# Design review: an antibody Fv against yeast LST7

Target, Saccharomyces cerevisiae protein LST7: MSSTVISLAHFCDKHGPRIISVTQSAEKGTLGEELLVPDYPTESYCESCLLQFPEESTRSMRCFIEDVPFITTQYSSIRYQLLNSIIKRAFSEETMIYDNMPFIFFDDLRGLNLVIGFKLYDENARGNERRYCFILTVDSRSHDDSMKMLSEHWNFIIGGFDKMIAYIKNIHKSEFLGKNKTVENNLETLNNNAFIGSYLRANKSKFGRNLVSLTDDKFLFVRIHKWNSFLLHTVMNENKLP

Starting Fv, numbered sequentially along each chain: VH: QITLKESGPTLVKPTQTLTLTCTFSGFSLWTSGVAVSWIRQPPGKALEWLALIHWEDGTRNNPSLKSRLTVTKDTSKNQVVLTMTNMDPVDTATYYCARLDDYTYFDYWGQGTLVTVSS VL: DIQMTQSPSSLSTSVGDRVTITCRASQGIDSYLAWYQQKPGKAPKLLIYEASSLQSGVASRFSGSGSGTDFTFTISSLQPEDVATYFCQQFYSYPRTFGQGTKLEIK

Predicted complex (target, then binder):
């Protein structure tokens, strides 16, 4: 069986390339108890790296599309090591332009990977930017089969990633404009001396912010989970020919 | 087709324990963010959220009802059970079960069952 | 607990009129607010989610706006079938809380 997953990753200022979330399917008929992801340590997960769901203790999500289960999580003992290799390759690609332009790489170890990178402004990050990518990983028995699958679904996958990226950028822009308006109003009512300068510096964080914080959307990863599950289901179903 | 239906007694005496069962179909509690919730509405008054149960995330009860509420589930029967102790005439209400989706709002509701608490 | 206060508590108006109902939260809830319609003897029906998004299958004459603490629900042209009680509900935090309702009648 092919192993096809969708990942969201970023480049952390402290930790380098890190997986934020991975969406994958399980076999139809897998019992709900078998879909539980055990607790895992989060000590190495700074705020910008951490997958954050609306319930504080939740570390994974599950949904079912036509009885096929889809799971989104941050940790997988086997797939996480492989996916770490994939994101290190993706973020080391000198020609990746974080402007929604897709690129592809393939090898026998990592399979076929379609990558779309994007950027968000974050004044707390190095260079005031945070770098992200969505990755579709297709692992099939042959390169030709993987390429056929990708070519048949190219416009669908690219369009799907573009829609989610556009959503993220739009609500990030709205949150950024909202905060700037508040700061401008405060500056209008306050004496512009060392106090104002000290106040602005005191609000800086050493680490970049979580996507939930950057967008002020505590349901962001719920939306990403459901969208990626839909994309993955469509790609997998349309490859089942008689 | 998502459906929910409440069942249980319609008359309860003061101090007794109320047990209501919600039987649902068309969705799974194994879906993250999905819960079955109990909500009540006294005659002519506002809705009051009572409790909910997720599979993975456990239960949540309205703190205003202290420890009177217990919610349990039987996923093999697609049932969620509300137990409410020490019933009082002020607890007379229509009791609904509803689906909470994506940790958010209640998108599907049962028809409700009126429970009257009186001697 | 976040208290939700609706205004007015009742409203009587004519078919074709614009109806406006307000909901105020006791603290900021971003856009995490839903609007429900409840007809007599029936369960509530979700109309609006996330303050302004229209639920599937709901007529386009219904709309919502607002963020933070102040929210508005609007029926652009009242129809006879819109006679109901309307509730807001916050989903910012637990416990989930509802407004006391606005009873809408036709003159």
């Amino acid at each position: 069986m092919s192993s096809t997953v969708i990942s969201l990753a970023h480049f952390c200022d402290k930790h380098g390339p890190r997986i934020i979330s991975v969406t994958q399917s399980a076999e139809k008929g897998t019992l709900g108890e078998e879909l539980l992801v055990p607790d895992y340590p989060t000590e190495s997960y700074c705020e910008s790296c951490l997958l954050q769901f609306p319930e504080e203790s939740t570390r994974s999500m599950r949904c079912f599309i036509e009885d096929v289960p889809f799971i989104t999580t941050q940790y997988s003992s086997i797939r996480y090591q492989l996916l770490n290799s994939i994101i290190k390759r993706a973020f080391s690609e000198e020609t990746m332009i974080y402007d929604n332009m897709p690129f592809i790489f393939f090898d026998d170890l990592r399979g076929l990977n379609l990558v779309i990178g994007f950027k968000l402004y974050d004044e707390n990050a190095r260079g005031n930017e945070r770098r992200y990518c969505f990755i579709l990983t297709v692992d099939s028995r042959s390169h030709d089969d993987s390429m056929k699958m990708l070519s048949e679904h190219w416009n669908f996958i690219i369009g799907g990633f573009d829609k989610m990226i556009a959503y993220i950028k739009n609500i990030h822009k709205s949150e950024f404009l909202g905060k700037n308006k508040t700061v401008e109003n405060n500056l209008e009512t306050l004496n512009n001396n060392a106090f104002i300068g000290s106040y602005l510096r005191a609000n800086k964080s050493k680490f970049g912010r979580n996507l939930v914080s950057l967008t002020d959307d505590k349901f962001l990863f719920v939306r990403i989970h459901k969208w990626n599950s839909f994309l993955l289901h469509t790609v997998m179903n349309e490859n089942k020919l008689p | 087709q998502i459906t929910l239906k409440e069942s249980g007694p319609t008359l309860v005496k003061p101090t007794q324990t109320l047990t209501l069962t919600c039987t649902f179909s068309g969705f799974s509690l194994w879906t993250s963010g999905v819960a079955v919730s109990w909500i009540r509405q006294p005659p002519g008054k506002a809705l009051e959220w009572l409790a909910l149960i997720h599979w993975e995330d456990g239960t949540r009860n309205n703190p205003s009802l202290k420890s009177r509420l217990t919610v349990t589930k039987d996923t093999s029967k697609n049932q969620v059970v509300l137990t409410m102790t020490n019933m009082d005439p002020v607890d007379t209400a229509t009791y609904y079960c509803a689906r909470l989706d994506d940790y958010t709002y209640f998108d599907y509701w049962g028809q409700g069952t009126l429970v009257t608490v009186s001697s | 607990d976040i208290q939700m206060t609706q205004s007015p508590s009742s409203l009587s108006t004519s078919v074709g009129d614009r109806v406006t109902i307000t909901c105020r939260a006791s603290q900021g809830i971003d856009s995490y607010l839903a609007w429900y319609q409840q007809k007599p003897g029936k369960a509530p029906k979700l109309l609006i989610y996330e303050a302004s998004s229209l639920q599937s299958g709901v007529a386009s004459r219904f709309s919502g706006s607002g963020s933070g603490t102040d929210f508005t629900f609007t029926i652009s042209s009242l129809q006879p079938e819109d006679v109901a009680t309307y509730f807001c509900q916050q989903f910012y935090s637990y416990p989930r809380t509802f407004g006391q309702g606005t009873k809408l009648e036709i003159k």

All structures and outcomes here are computed rather than measured, with each effect judged by comparing predicted interfaces.

## 1. Heavy-chain W30Q and light-chain Y94K

Together, heavy-chain W30Q and light-chain Y94K are predicted to destabilize the complex severely. In the starting design, heavy-chain W30 in CDR-H1 rests against target G32, E33 and F64, while its backbone hydrogen-bonds to target R62. Light-chain Y94 only grazes target E55. The variant cannot be placed reliably on the target, and neither replacement can be blamed individually. The starting design remains the current lead.

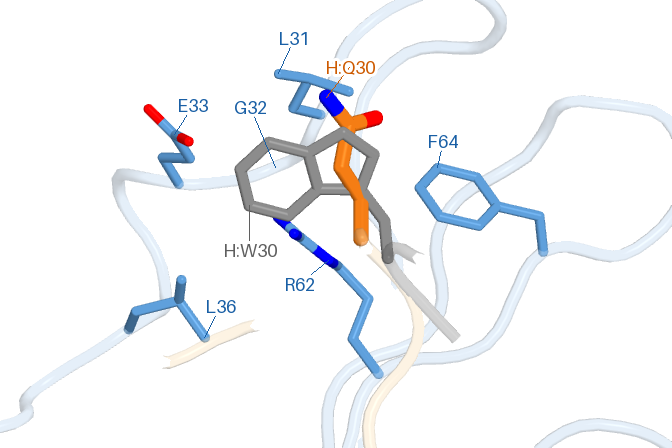
Heavy-chain W30Q near target G32, E33, R62 and F64, with the old side chain gray, the new one orange and target residues blue. Each close-up shows one of several predicted models, with close polar atoms joined by dashes; some don't hold up in repeat predictions, and the text doesn't count them.

## 2. Heavy-chain S32E and light-chain D30Q

The predicted effect of heavy-chain S32E with light-chain D30Q is strongly negative. Heavy-chain S32 fits against the target strand at M61 and R62, hydrogen-bonding to the latter's backbone. Light-chain D30, in CDR-L1, sits near the like charge of target D216. The modelled arrangement is too uncertain to show what the new residues do, and both are dropped.

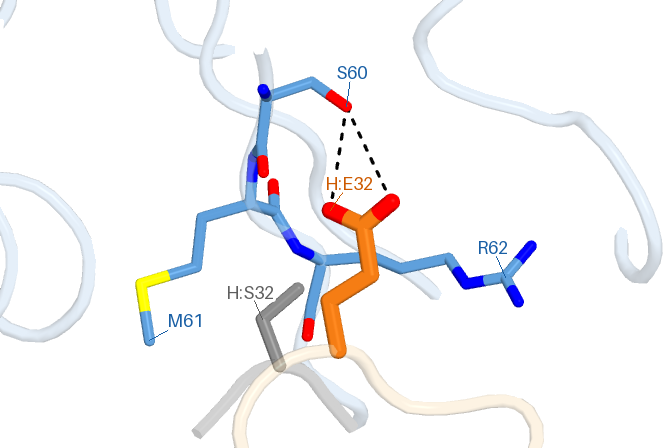
Heavy-chain S32E beside target S60, M61 and R62.

## 3. Heavy-chain W30N

Heavy-chain W30N has an essentially neutral predicted effect. Asparagine gives up the packing on target G32 and E33, but keeps the F64 contact and the backbone bond to R62, and adds another hydrogen bond to that arginine. Polar bonding may make up for the lost ring surface. The current lead is unchanged.

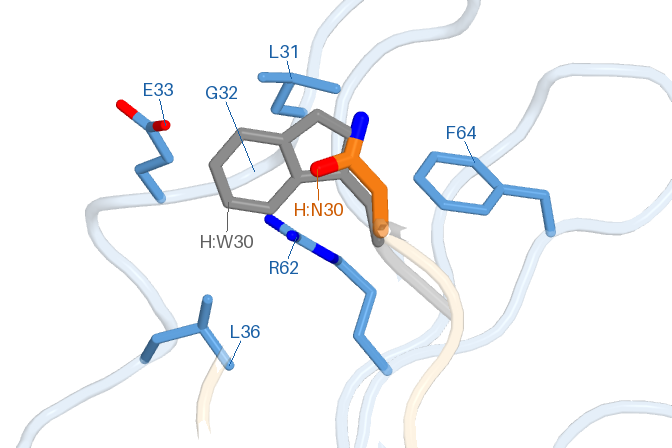
Heavy-chain W30N among target G32, E33, R62 and F64.

## 4. Heavy-chain G58K and light-chain D30N

Combining heavy-chain G58K with light-chain D30N is predicted to stabilize the complex. Where glycine made no lasting contact, the CDR-H2 lysine hydrogen-bonds to target T58, a partner that heavy-chain D57 loses. Light-chain N30 removes the negative charge beside target D216 and bonds to its backbone, while light-chain Y32 gains a bond to target D217. Both replacements plausibly suit these acidic loops, though their contributions cannot be separated. This variant becomes the current lead.

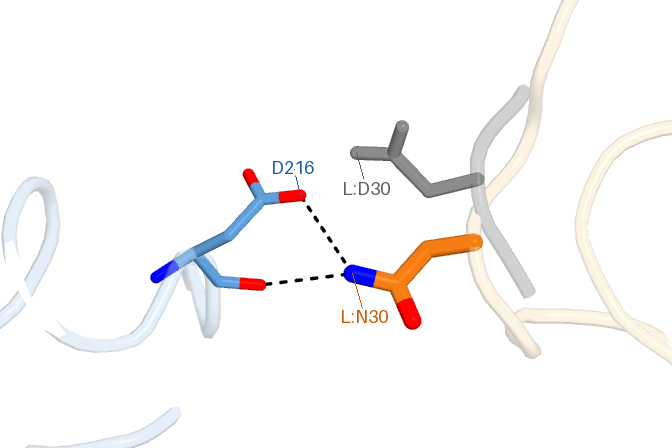
Light-chain D30N next to target D216.

## 5. Heavy-chain S32E

On its own, heavy-chain S32E has a large negative predicted effect. Glutamate still touches target M61 and forms a salt bridge with R62, but the serine's hydrogen bonds to the target backbone disappear. A small residue probably lets CDR-H1 lie close along the strand, a fit that the charge pair does not replace. Serine stays.

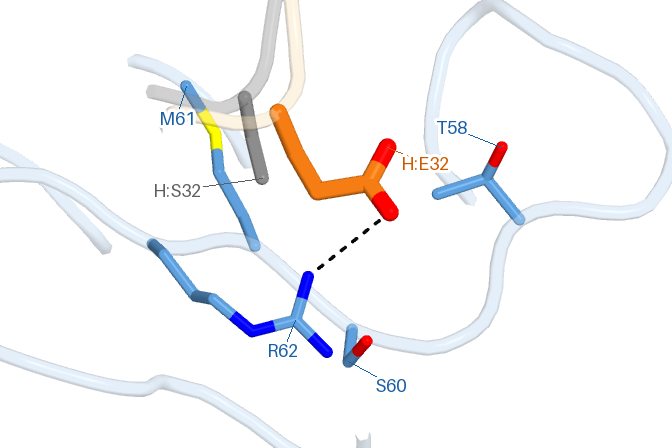
Heavy-chain S32E with target T58, S60, M61 and R62.

## 6. Light-chain N30D and Y92W

Light-chain N30D plus Y92W is predicted to destabilize the complex greatly. In the current lead, light-chain N30 bonds to the backbone of target D216, and the backbone of light-chain Y92 bonds to target K218. Aspartate may restore repulsion, and tryptophan may fit poorly in CDR-L3, but without a dependable structure these remain guesses. Neither is kept.

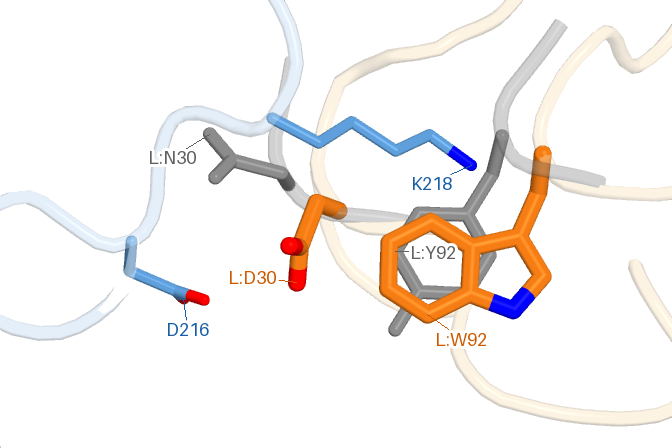
Light-chain N30D and Y92W near target D216 and K218.

## 7. Light-chain N30D and F91L

For light-chain N30D paired with F91L, the predicted effect is strongly negative. Light-chain F91 lies against target F219, an aromatic contact that leucine might not reproduce. No trustworthy placement emerges for the variant, which is set aside. Because it shares N30D with variant 6, the restored charge could contribute to both losses, and the cost of F91L alone is unknown.

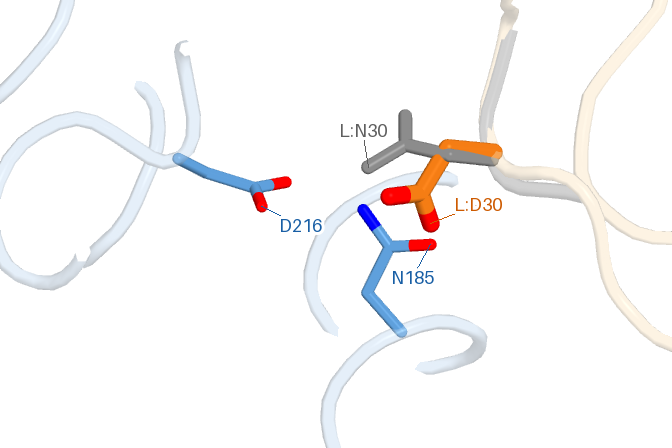
Light-chain N30D with target N185 and D216, the old binder superimposed on the new pose.

## 8. Heavy-chain H54Y

Heavy-chain H54Y has a positive predicted effect. The CDR-H2 histidine scarcely reaches target E55, whereas tyrosine both packs against it and hydrogen-bonds to it. The longer, hydroxyl-tipped side chain appears to close a gap to this loop. The replacement joins the current lead.

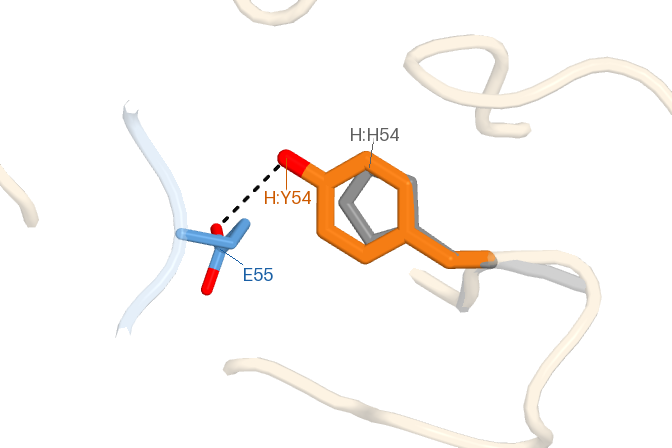
Heavy-chain H54Y beside target E55.

## 9. Heavy-chain W30H

With heavy-chain W30H, predicted stability is about unchanged. Histidine retains the contacts with target F64 and R62, trades G32 and E33 for L31, and adds a hydrogen bond to R62. Elsewhere, CDR-H2 gains some packing, but heavy-chain Y54 loses its bond to target E55. These shifts may cancel out, and the current lead stands.

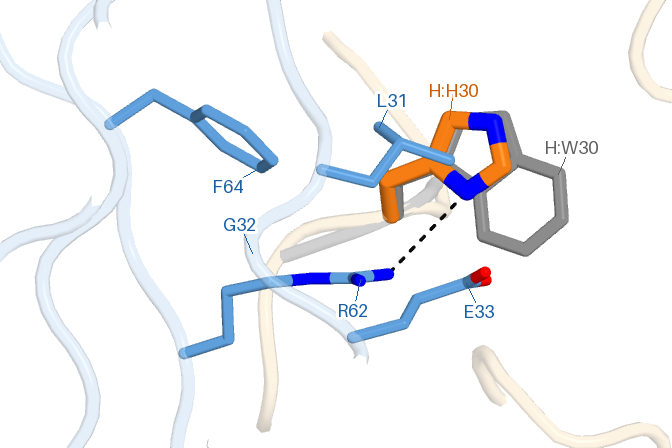
Heavy-chain W30H near target L31, G32, E33, R62 and F64.

## 10. Heavy-chain W30Q

Heavy-chain W30Q alone is predicted to be roughly neutral. Glutamine preserves the backbone bond to target R62 and the packing on F64, again suggesting that the contacts with target G32 and E33 are dispensable. The loss in variant 1 may therefore reflect light-chain Y94K or the combination, although the surrounding design has since changed. Glutamine is not adopted.

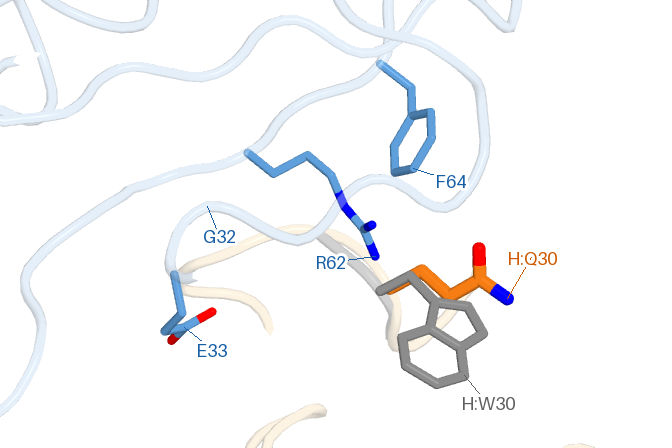
Heavy-chain W30Q with target G32, E33, R62 and F64.

## 11. Heavy-chain K58L

Heavy-chain K58L makes little predicted difference. Lysine's hydrogen bonds to target S57 and T58 give way to leucine packing against target E55, while heavy-chain E56 gains a salt bridge with target R62. CDR-H2 seems able to exchange one set of contacts for another. The current lead keeps lysine.

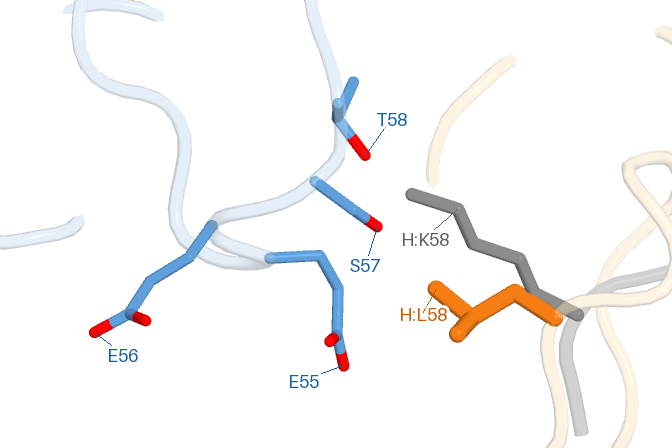
Heavy-chain K58L along target E55, E56, S57 and T58.

## 12. Heavy-chain W30R

Heavy-chain W30R is predicted to stabilize the complex. Arginine maintains the backbone bond to target R62 and the packing on F64, and also reaches target D67 to form a salt bridge. Asparagine, histidine and glutamine made no such bridge and brought no gain, so length combined with positive charge is the likely advantage. This variant becomes the current lead.

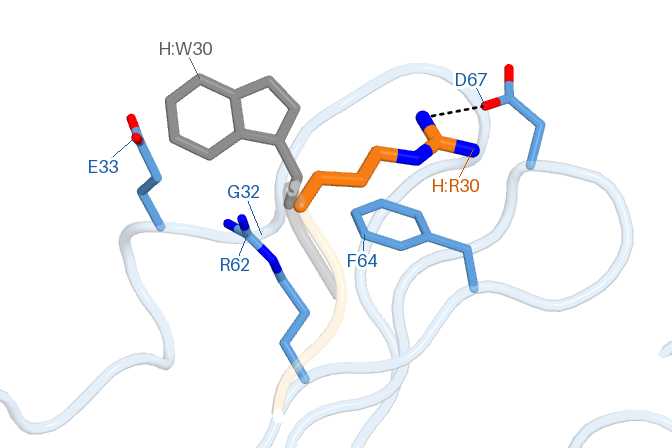
Heavy-chain W30R among target G32, E33, R62, F64 and D67.

## 13. Heavy-chain K58R and D102Q

The predicted effect of heavy-chain K58R with D102Q is sharply negative. Heavy-chain R58 hydrogen-bonds to target S57 and T58 but lacks the salt bridge to E55 that lysine makes in the current lead. In CDR-H3, Q102 still lies against target V222 and K226, but a hydrogen bond replaces the salt bridge to K226. The bridge from heavy-chain R30 to target D67 also disappears. Lost charge pairing probably explains the decline, though neither replacement is isolated. Both are discarded.

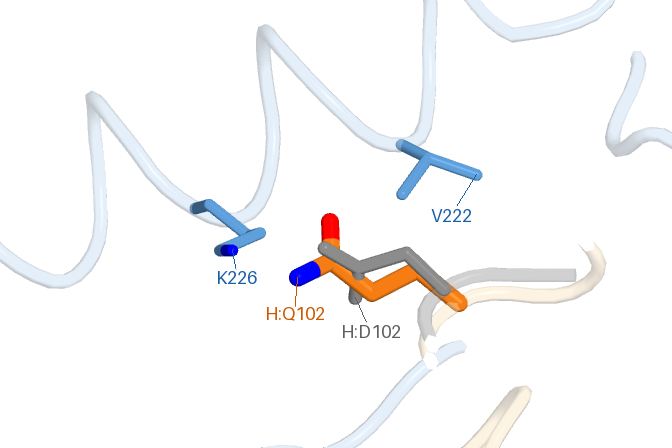
Heavy-chain D102Q beside target V222 and K226.

## 14. Light-chain E50Q

Light-chain E50Q is predicted to destabilize the complex. The CDR-L2 glutamate forms a salt bridge with R223 on a target helix, which glutamine only brushes. Since the two side chains are similar in size, charge is probably what matters. Heavy-chain R30 and K58 also lose their salt bridges, and heavy-chain Y54 its hydrogen bond, so the cost may not be wholly local. Glutamate is retained.

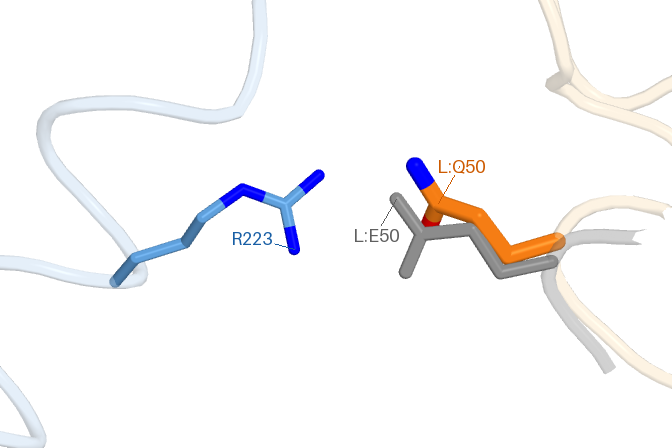
Light-chain E50Q next to target R223.

## Final design and what the target favors

The best design overall is variant 12: VH: QITLKESGPTLVKPTQTLTLTCTFSGFSLRTSGVAVSWIRQPPGKALEWLALIYWEDKTRNNPSLKSRLTVTKDTSKNQVVLTMTNMDPVDTATYYCARLDDYTYFDYWGQGTLVTVSS VL: DIQMTQSPSSLSTSVGDRVTITCRASQGINSYLAWYQQKPGKAPKLLIYEASSLQSGVASRFSGSGSGTDFTFTISSLQPEDVATYFCQQFYSYPRTFGQGTKLEIK

It carries heavy-chain W30R, H54Y and G58K and light-chain D30N, and its complex is predicted to be far more stable than the starting one.

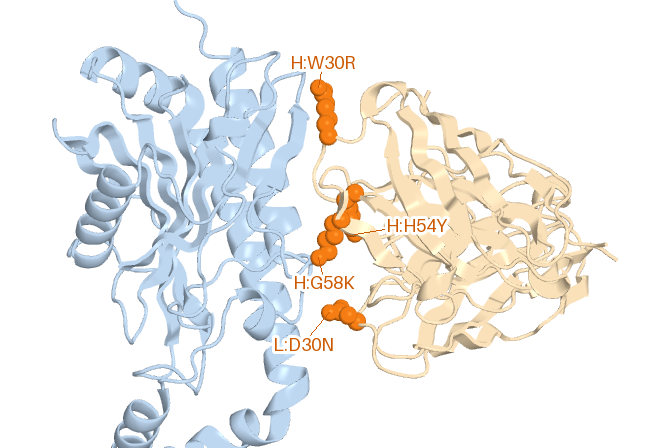
The final complex, with the target pale blue, the binder pale orange and side chains that differ from the start as orange spheres.

Along the target strand from M61 to F64, the predictions favor a small residue at heavy-chain position 32, where serine bonds to the target backbone. Heavy-chain position 30 tolerates several side chains but does best with arginine reaching target D67. Around target E55, they favor tyrosine at heavy-chain position 54. Heavy-chain K58 and R60 supply nearby positive charge, although leucine serves about as well at 58.

On the target helix, the predictions favor acidic partners: light-chain E50 for target R223 and, less certainly, heavy-chain D102 for target K226. Target F219 is covered by heavy-chain Y103 and T104 and light-chain Y32 and F91, a largely aromatic patch whose members were never varied alone. Beside target D216, neutral asparagine appears preferable at light-chain position 30.

The predictions argue against glutamate at heavy-chain position 32 and against neutralizing the acids facing the helix. Light-chain N30D, F91L, Y92W and Y94K also warrant caution, though each fared badly only as part of a pair.